The target is a ParB/Sulfiredoxin domain-containing protein from Hyphomicrobiales.

Target sequence: MPYCLLPPTDLIPTEEVDARHVLELEDQIARAEYWKVPITAHKDALFIMDGHHRLAVAKRLQLKALPVVLLDYESVRVEAWRLGETITPEAIFAMARSGRKFPAKTTRHFFAAPLPECAIPLNDLRRATPP

Starting nanobody, numbered sequentially along its chain: EVQLVESGGGVVQPGGSLRLSCAASGFTGDFVIAYWYRQAAGIERELIASIALSGDALYVDSVKGRFTISRDNSENTMYLQMNSLRAEDTGLYYCARFYLSDGSSPTVLKYWGQGTLVTVSS

Predicted starting complex, target first:
């Protein structure tokens, strides 16, 4: 499945992030100097399915664009991470519209196919003008 | 040439405070991210704090609430204020910087100083 380039500000986070994970990913991405894994987001509502921590890193690195795979729930299944909780796509849409966020590790998305890998230099993402 | 010099380490009692400094010189590109790491004997170097150009700071749980990372843009110096020090905070403290070029060359590697020693003992 292809990816496109979107500004980080177009994406809507729906989960809180863990600071330790953000630090670890930031260190990894900065040391690699390349962005390797696209974020997944809903094709219409632009909320994140997977990649909340990577979005936080992109903002801290002041990237102008990042690679995103746009999907819908006809091809993606979602469940709650925690036992006894129920998460539906409708709940995620509502969270996105509200501007609020679930606690970290609330939604778990399953994709039908492996996500594409990319190797986009960070300098290109800092200077990109997304379509 | 790029140089990082850490200072401010020393011997303190538990509960004490220290302020570490990291002075940078020779930078000609954009500063984006700075880090503090520490290394205790027999342990791998541990990332403990990061500050972005925006001033946004992140900490690992073991230091959150006790340590504060900050920077002084006018003097190109970064600080780590360490309060409520504990024996487990003993170690060699390093600063590091990631520098993103203006686009004429790839991102340069992370730069390290020589470190400054912090000893917390009664």
């Amino acid at each position: 499945m292809p990816y496109c380039l979107l500004p980080p500000t177009d994406l809507i986070p729906t989960e809180e992030v863990d600071a330790r994970h953000v630090l670890e990913l930031e260190d990894q991405i900065a040391r690699a100097e390349y962005w390797k894994v696209p974020i997944t987001a809903h094709k219409d509502a632009l909320f994140i399915m997977d990649g909340h921590h990577r979005l936080a890193v992109a903002k801290r690195l002041q990237l102008k664009a990042l690679p995103v795979v746009l999907l819908d729930y006809e091809s993606v299944r979602v469940e709650a991470w925690r036992l006894g909780e129920t998460i539906t796509p409708e709940a995620i849409f509502a969270m996105a519209r509200s501007g609020r966020k679930f606690p970290a590790k609330t939604t778990r998305h399953f994709f039908a196919a492996p996500l594409p890998e990319c190797a986009i230099p960070l300098n290109d993402l800092r200077r990109a003008t997304p379509p | 040439e790029v140089q990082l010099v850490e200072s401010g380490g020393g011997v303190v009692q538990p509960g004490g405070s220290l302020r570490l400094s990291c002075a940078a010189s020779g930078f000609t590109g954009d500063f984006v991210i700075a880090y503090w790491y520490r290394q205790a004997a027999g342990i791998e170097r541990e990332l403990i704090a990061s500050i972005a150009l925006s001033g946004d700071a992140l900490y690992v749980d073991s230091v959150k609430g006790r340590f504060t990372i900050s920077r002084d843009n006018s003097e190109n110096t970064m600080y780590l204020q360490m309060n409520s020090l504990r024996a487990e905070d003993t170690g060699l403290y390093y600063c590091a910087r990631f520098y993103l070029s203006d686009g004429s060359s790839p991102t340069v590697l992370k730069y390290w100083g020589q470190g400054t020693l912090v000893t917390v003992s009664s």

All structures and effects described here come from computer evaluation of the interface, with none measured in the laboratory.

The first variant, Ile51Gln/Val108Arg, is predicted to bind better than the starting nanobody and becomes the incumbent. Before and after, binder position 51 in CDR2 only grazes target Arg60, and position 108 in CDR3 only grazes target Glu33. The arginine may complement that glutamate's charge, and the binder's Leu109 now settles against Glu33 too, but neither substitution can be credited alone.

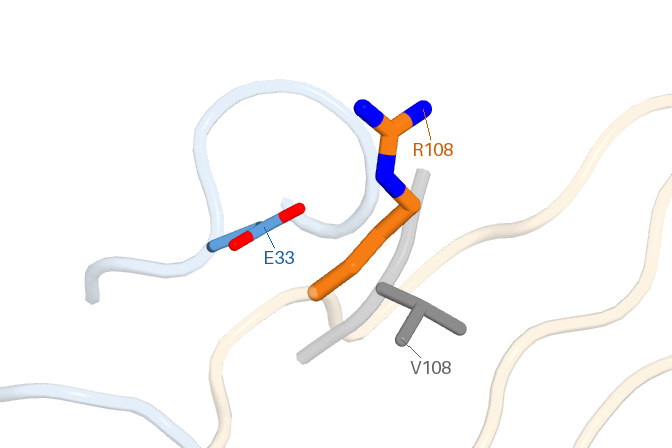
Val108Arg near target Glu33, with the old side chain in gray, the new one in orange and the target in blue. Throughout, dashed lines are the polar contacts of just the one model drawn; only those that persist from model to model count as bonds in the text.

Lys110Phe, in CDR3, is predicted to bind better and is carried forward. The lysine forms a salt bridge with target Asp27 but lies close to the like charge of Arg31. Phenylalanine instead rests against target Ala30 and Arg31 and hydrogen-bonds to Glu33 through its backbone, while binder Trp112 also meets Arg31. Added packing and relief from repulsion probably outweigh the lost salt bridge.

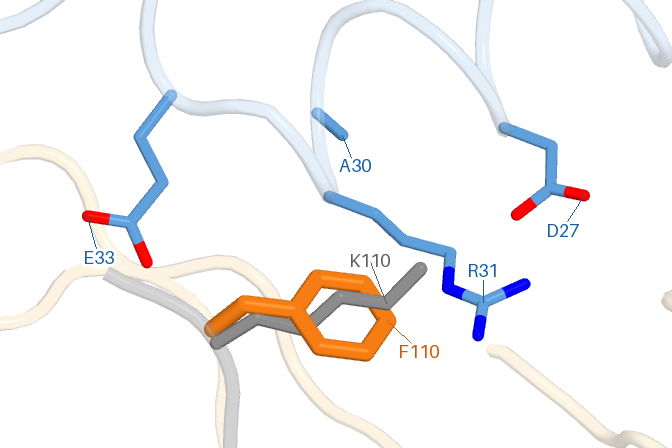
Lys110Phe with target Asp27, Ala30, Arg31 and Glu33.

With Ile33Leu/Leu109Asn/Phe110Arg, predicted binding is about the same, so the incumbent stays. Leu33 in CDR1 keeps isoleucine's contacts with target Arg60 and Leu61 and adds Glu26. Asn109 loses target Leu122 but hydrogen-bonds to Asn123, and Arg110 returns a positive charge to the vicinity of target Arg31. Gains and losses may cancel, though the contacts do not clearly explain the tie.

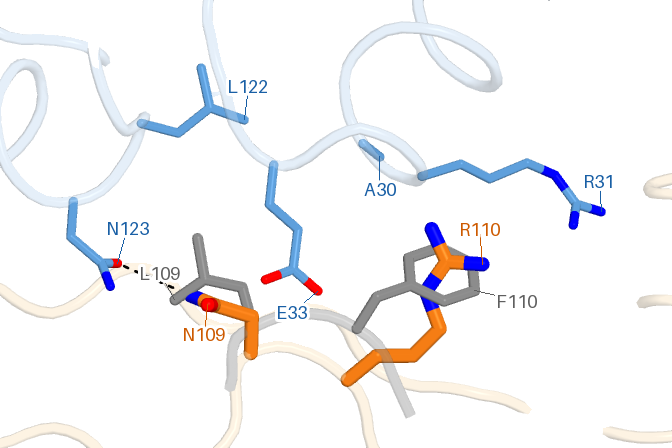
Phe110Arg and Leu109Asn with target Ala30, Arg31, Glu33, Leu122 and Asn123.

The CDR3 pair Gly103Asp/Arg108Lys is predicted to bind worse and is dropped. Asp103 gains a backbone hydrogen bond to target Arg127, and Lys108 remains as marginal to target Glu33 as the arginine. Elsewhere, the salt bridge between binder Asp61 and target Arg20 disappears, which may contribute to the decline.

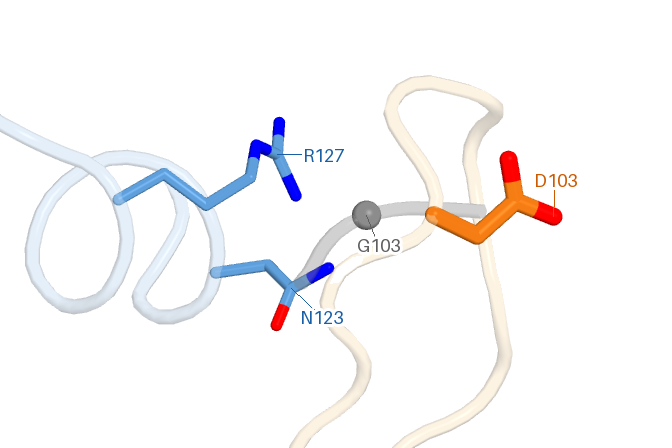
Gly103Asp with target Asn123 and Arg127.

Gln51Ile/Ser54Asp/Gly103Asp is predicted to bind better, making it the new incumbent. The restored Ile51 still only brushes target Arg60, and position 54 has no stable contact with either side chain. In CDR3, Asp103 makes a backbone hydrogen bond to target Asn123, while its neighbor Asp102 gains a backbone hydrogen bond to target Arg126 and a salt bridge with Arg127. Binder Leu100 also reaches target Gln62. An acidic loop plausibly suits these arginines, but Gly103Asp appears in the previous variant too, so its presence does not ensure a gain.

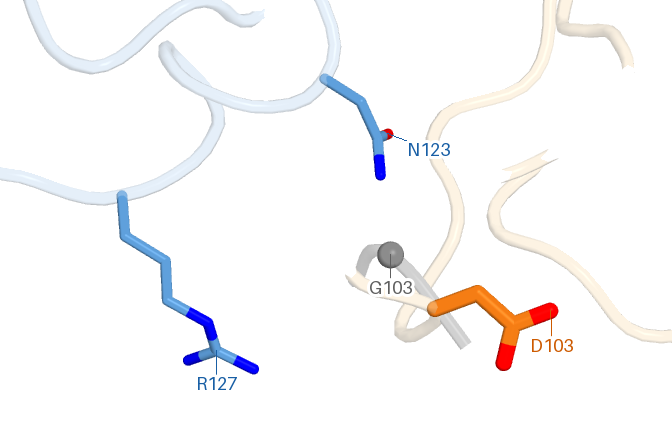
Gly103Asp beside Asn123 and Arg127 of the target.

Ser104Thr leaves predicted binding essentially unchanged and is not kept. Either side chain only skims target Asp124, so the extra methyl group in CDR3 probably has little to engage.

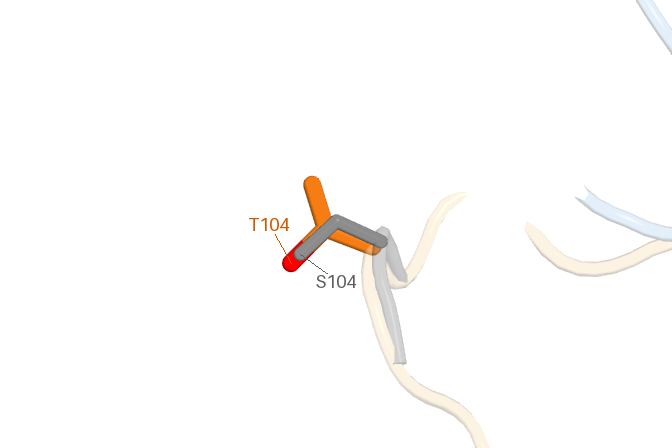
Ser104Thr, with no target residue near enough to be drawn.

On its own, Leu109Tyr is predicted to bind worse. Leucine nestles among target Glu33, Leu122 and Asn123, with a backbone hydrogen bond to Glu33. Tyrosine gives up that bond and the Leu122 contact, and binder Ser101 and Asp102 lose their backbone bonds to target Arg126. The larger ring seems to disturb how CDR3 sits.

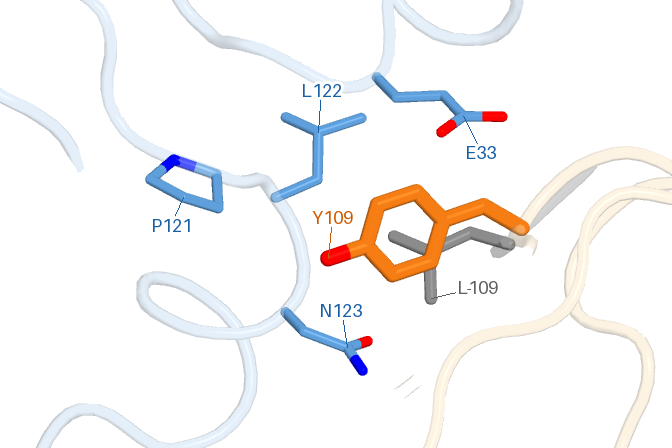
Leu109Tyr with target Glu33, Pro121, Leu122 and Asn123.

For Ile51Asp/Arg108Tyr, the prediction is worse binding. Tyr108 engages far more of the target than arginine does, lying against Leu63, Leu122, Asn123 and Arg126 and hydrogen-bonding to the backbone of Leu61. However, Asp51 has no lasting contact, binder Asp56 loses its salt bridge with target Arg60, and binder Leu53 and Leu100 leave target Gln62. The local gains apparently fail to cover the losses elsewhere.

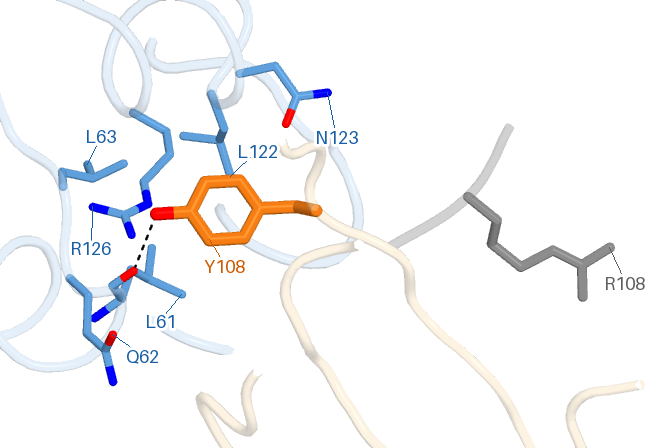
Arg108Tyr with target Leu61, Leu63, Leu122, Asn123 and Arg126, the old binder overlaid on the new pose.

Leu109Asn, now tested alone, is predicted to bind worse. Asparagine keeps the contacts with target Glu33 and hydrogen-bonds to Asn123, but it leaves Leu122, and the backbone bonds from binder Ser101 and Asp102 to target Arg126 again vanish. Leucine's nonpolar shape may help position the loop. The earlier tie involving Asn109 comes with other substitutions and a different incumbent, so the cost may depend on context.

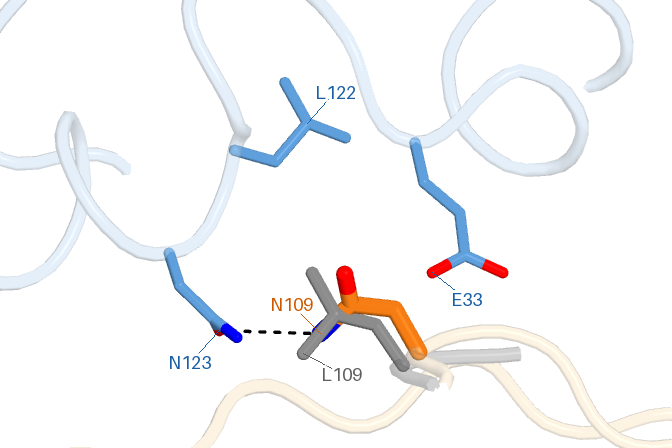
Leu109Asn with target Glu33, Leu122 and Asn123.

The variant Tyr59Met/Phe98Val/Leu100His is predicted to bind worse than the incumbent. Position 59 in CDR2 stays peripheral to target Leu23. In CDR3, Phe98 spans target Ala30, Leu61 and Leu122, whereas the smaller valine reaches only Leu61. His100 exchanges contact with target Gln62 for a hydrogen bond to the Leu61 backbone, and binder Asp102 loses its bonds to target Arg126 and Arg127. Reduced nonpolar coverage is one likely contributor.

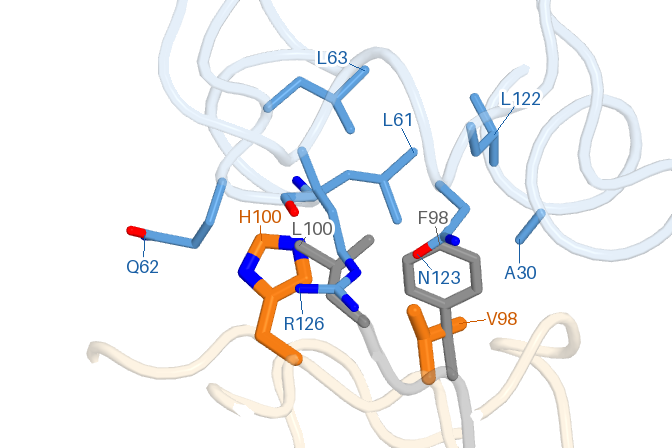
Leu100His and Phe98Val with target Ala30, Leu61, Gln62, Leu122 and Arg126.

Far worse binding is predicted for Phe98Arg/Leu109Ile. Arg98 forms a salt bridge with target Asp27 but abandons Leu61 and Leu122, and Ile109 holds no steady contact. Binder Tyr35 and Tyr37 also lose their packing against target Glu26 and Asp27, respectively. A new charge pair appears to be poor compensation for so much lost packing.

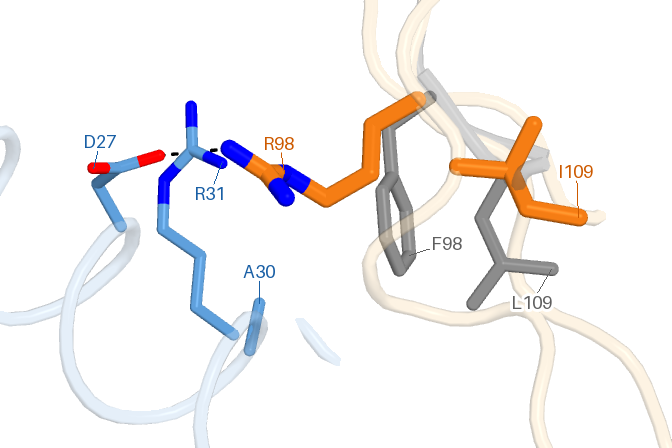
Phe98Arg and Leu109Ile with target Asp27, Ala30 and Arg31, the old binder overlaid on the new pose.

Ser50Gln/Leu58Asp/Leu100Ser is predicted to bind far worse. The variant cannot be placed reliably on the target, so only the incumbent's contacts offer clues. There, Ser50 hydrogen-bonds to target Glu26 and Arg60, and Leu58 covers target Val22, Leu23 and Arg60. Glutamine may be too long for the first of these CDR2 sites and aspartate too polar for the second, while Ser100 offers less surface to target Gln62 and Arg126.

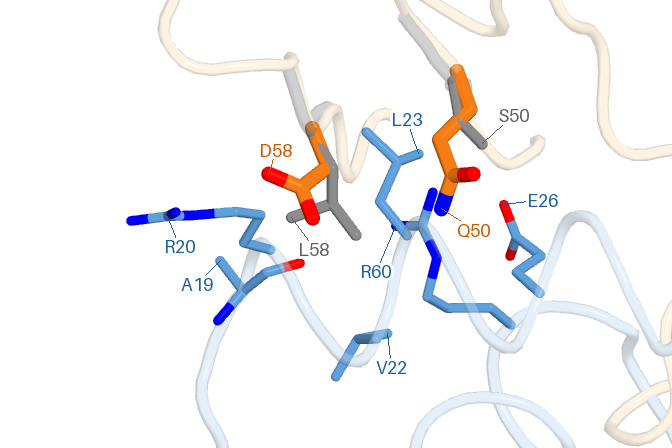
Leu58Asp and Ser50Gln laid onto the incumbent's pose, with target Val22, Leu23, Glu26 and Arg60.

With Ala52Tyr/Leu53Gln/Ser104His, the nanobody is predicted to bind far worse. No dependable complex emerges. In the incumbent's CDR2, Ala52 sits against target Arg60 and Leu53 against target Gln62, while Ser104 lies at the rim of the interface. A tyrosine may not fit where alanine does, although its effect is not isolated.

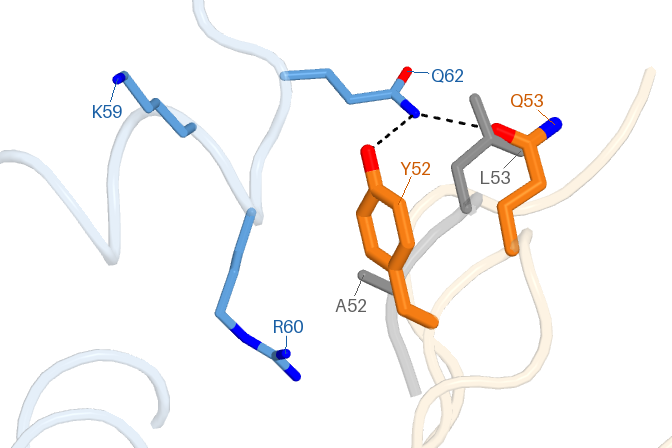
Ala52Tyr and Leu53Gln with target Lys59, Arg60 and Gln62.

Combining Ile51Thr/Leu58Tyr/Phe110Trp makes predicted binding much worse, and the binding mode becomes uncertain. Leu58 and Phe110 both lie directly on a target helix in the incumbent, the former at Val22 and Leu23, the latter at Ala30 and Arg31. Larger side chains could crowd either site.

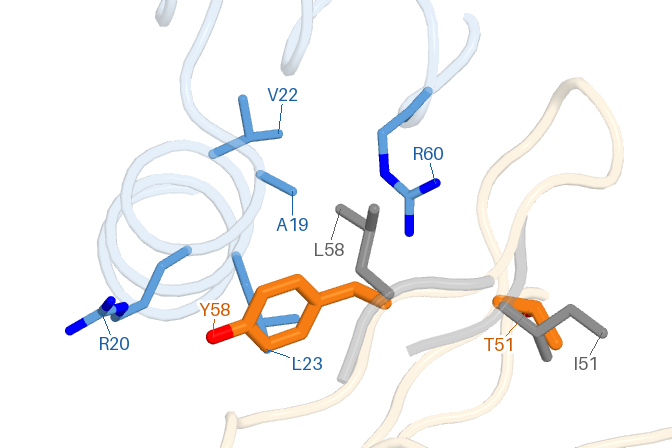
Leu58Tyr and Ile51Thr laid onto the incumbent's pose, with target Val22, Leu23 and Arg60.

Ile33Leu/Asp56Gln/Tyr59His is predicted to bind worse. Leu33 preserves the contacts with target Glu26, Arg60 and Leu61, and position 59 remains marginal. Gln56 still hydrogen-bonds to target Arg60 but, being neutral, cannot keep aspartate's salt bridge. That loss is a plausible cause, along with binder Leu53 and Leu100 slipping away from target Gln62.

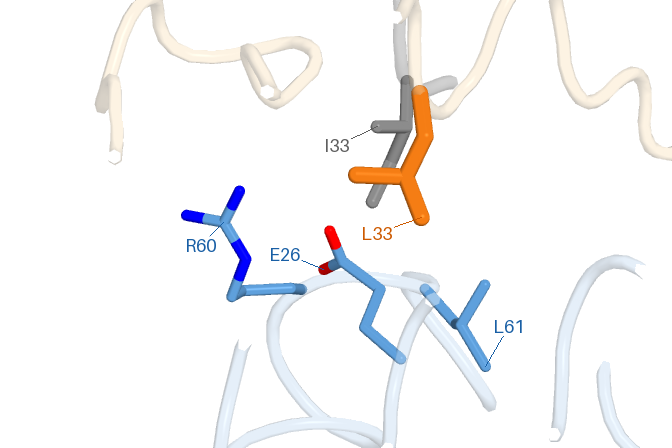
Ile33Leu with target Glu26, Arg60 and Leu61.

The CDR2 pair Ala52Trp/Leu53Thr is predicted to bind far worse, with no trustworthy placement on the target. Tryptophan puts a large ring where alanine's methyl group meets target Arg60, and threonine shortens the side chain that reaches target Gln62. As with Tyr52, crowding is a reasonable inference, but position 53 changes in both variants.

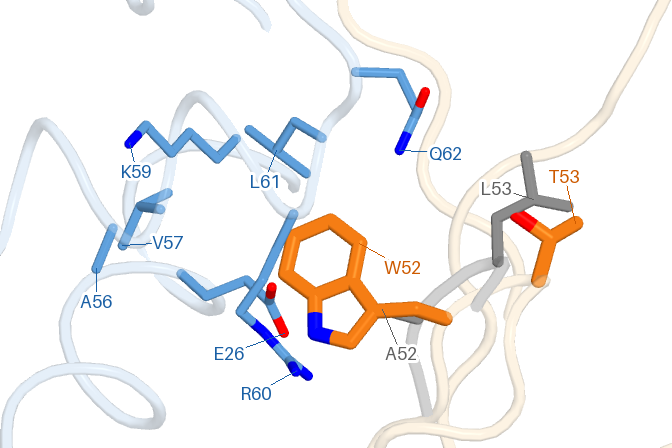
Ala52Trp and Leu53Thr laid onto the incumbent's pose, with target Glu26, Lys59, Arg60, Leu61 and Gln62.

For Leu53His/Leu58Trp/Arg108Met, predicted binding is far worse, and the new contacts are too uncertain to read. The variant replaces the leucines that meet target Gln62 and the Val22 and Leu23 patch, and it removes the positive charge near target Glu33. Aspartate, tyrosine and tryptophan at binder position 58 all accompany large declines, suggesting a need for leucine's size and nonpolar character.

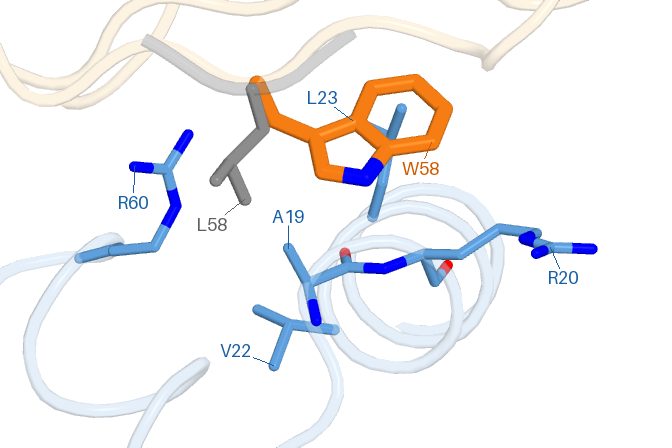
Leu58Trp laid onto the incumbent's pose, with target Ala19, Arg20, Val22, Leu23 and Arg60.

Ala52Trp/Asp102Glu/Arg108Lys is predicted to bind far worse and yields no reliable complex. Glu102 keeps its charge, but its extra length might upset the bonds to target Arg126 and Arg127. Trp52 appears here with Leu53 intact, strengthening the case against bulk at position 52, although Lys108 also features in an earlier decline.

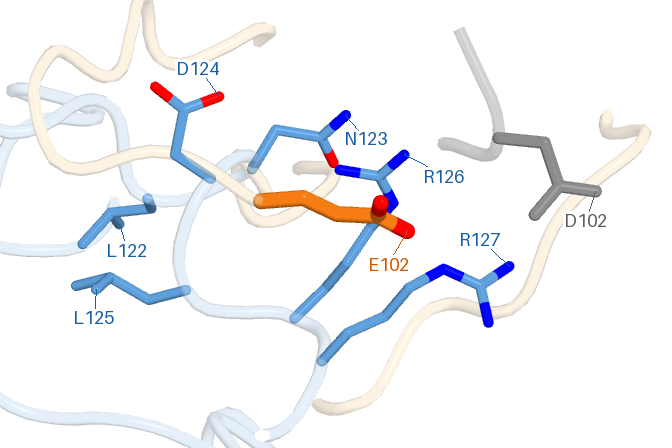
Asp102Glu laid onto the incumbent's pose, with target Asn123, Asp124, Arg126 and Arg127.

The best design overall is the incumbent established by Gln51Ile/Ser54Asp/Gly103Asp. With position 51 back to isoleucine, it differs from the start by Ser54Asp/Gly103Asp/Val108Arg/Lys110Phe, and it is predicted to bind far better, through a confidently modelled interface.

Final sequence: EVQLVESGGGVVQPGGSLRLSCAASGFTGDFVIAYWYRQAAGIERELIASIALDGDALYVDSVKGRFTISRDNSENTMYLQMNSLRAEDTGLYYCARFYLSDDSSPTRLFYWGQGTLVTVSS

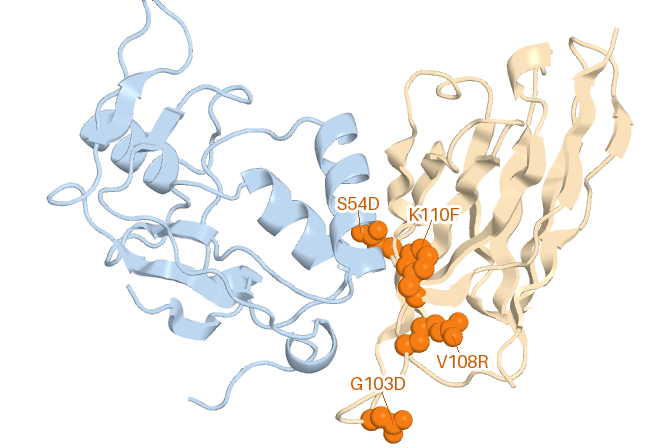
The whole final complex, with the target in pale blue, the binder in pale orange and the side chains that differ from the start as orange spheres.

The predictions favor a binder that covers this target's helices with nonpolar side chains of matching size. Phe110 has the clearest support, outperforming lysine beside target Ala30 and Arg31 as a single substitution. Single substitutions also favor Leu109 over tyrosine or asparagine against target Glu33, Leu122 and Asn123. Evidence from combined substitutions supports keeping the aromatic Phe98 over target Ala30, Leu61 and Leu122, and Leu58 over target Val22 and Leu23. Binder Ile33, Tyr35, Tyr37 and Leu47 extend this surface, though only position 33 is varied, with leucine making similar contacts.

Around target Arg60, the predictions favor a compact CDR2, with Ser50 for hydrogen bonds, a small Ala52 and an acidic Asp56. At target Asn123, Arg126 and Arg127, they favor an acidic CDR3 that keeps the backbone hydrogen bonds of residues 101 to 103 and the salt bridge of Asp102. Binder Leu53 and Leu100 supply nonpolar contact with target Gln62. The changes to avoid, mostly judged from combinations, are bulky rings at binder positions 52 and 58, charge at 58 or 98, a small side chain at 98, and any new contact gained at the expense of established packing.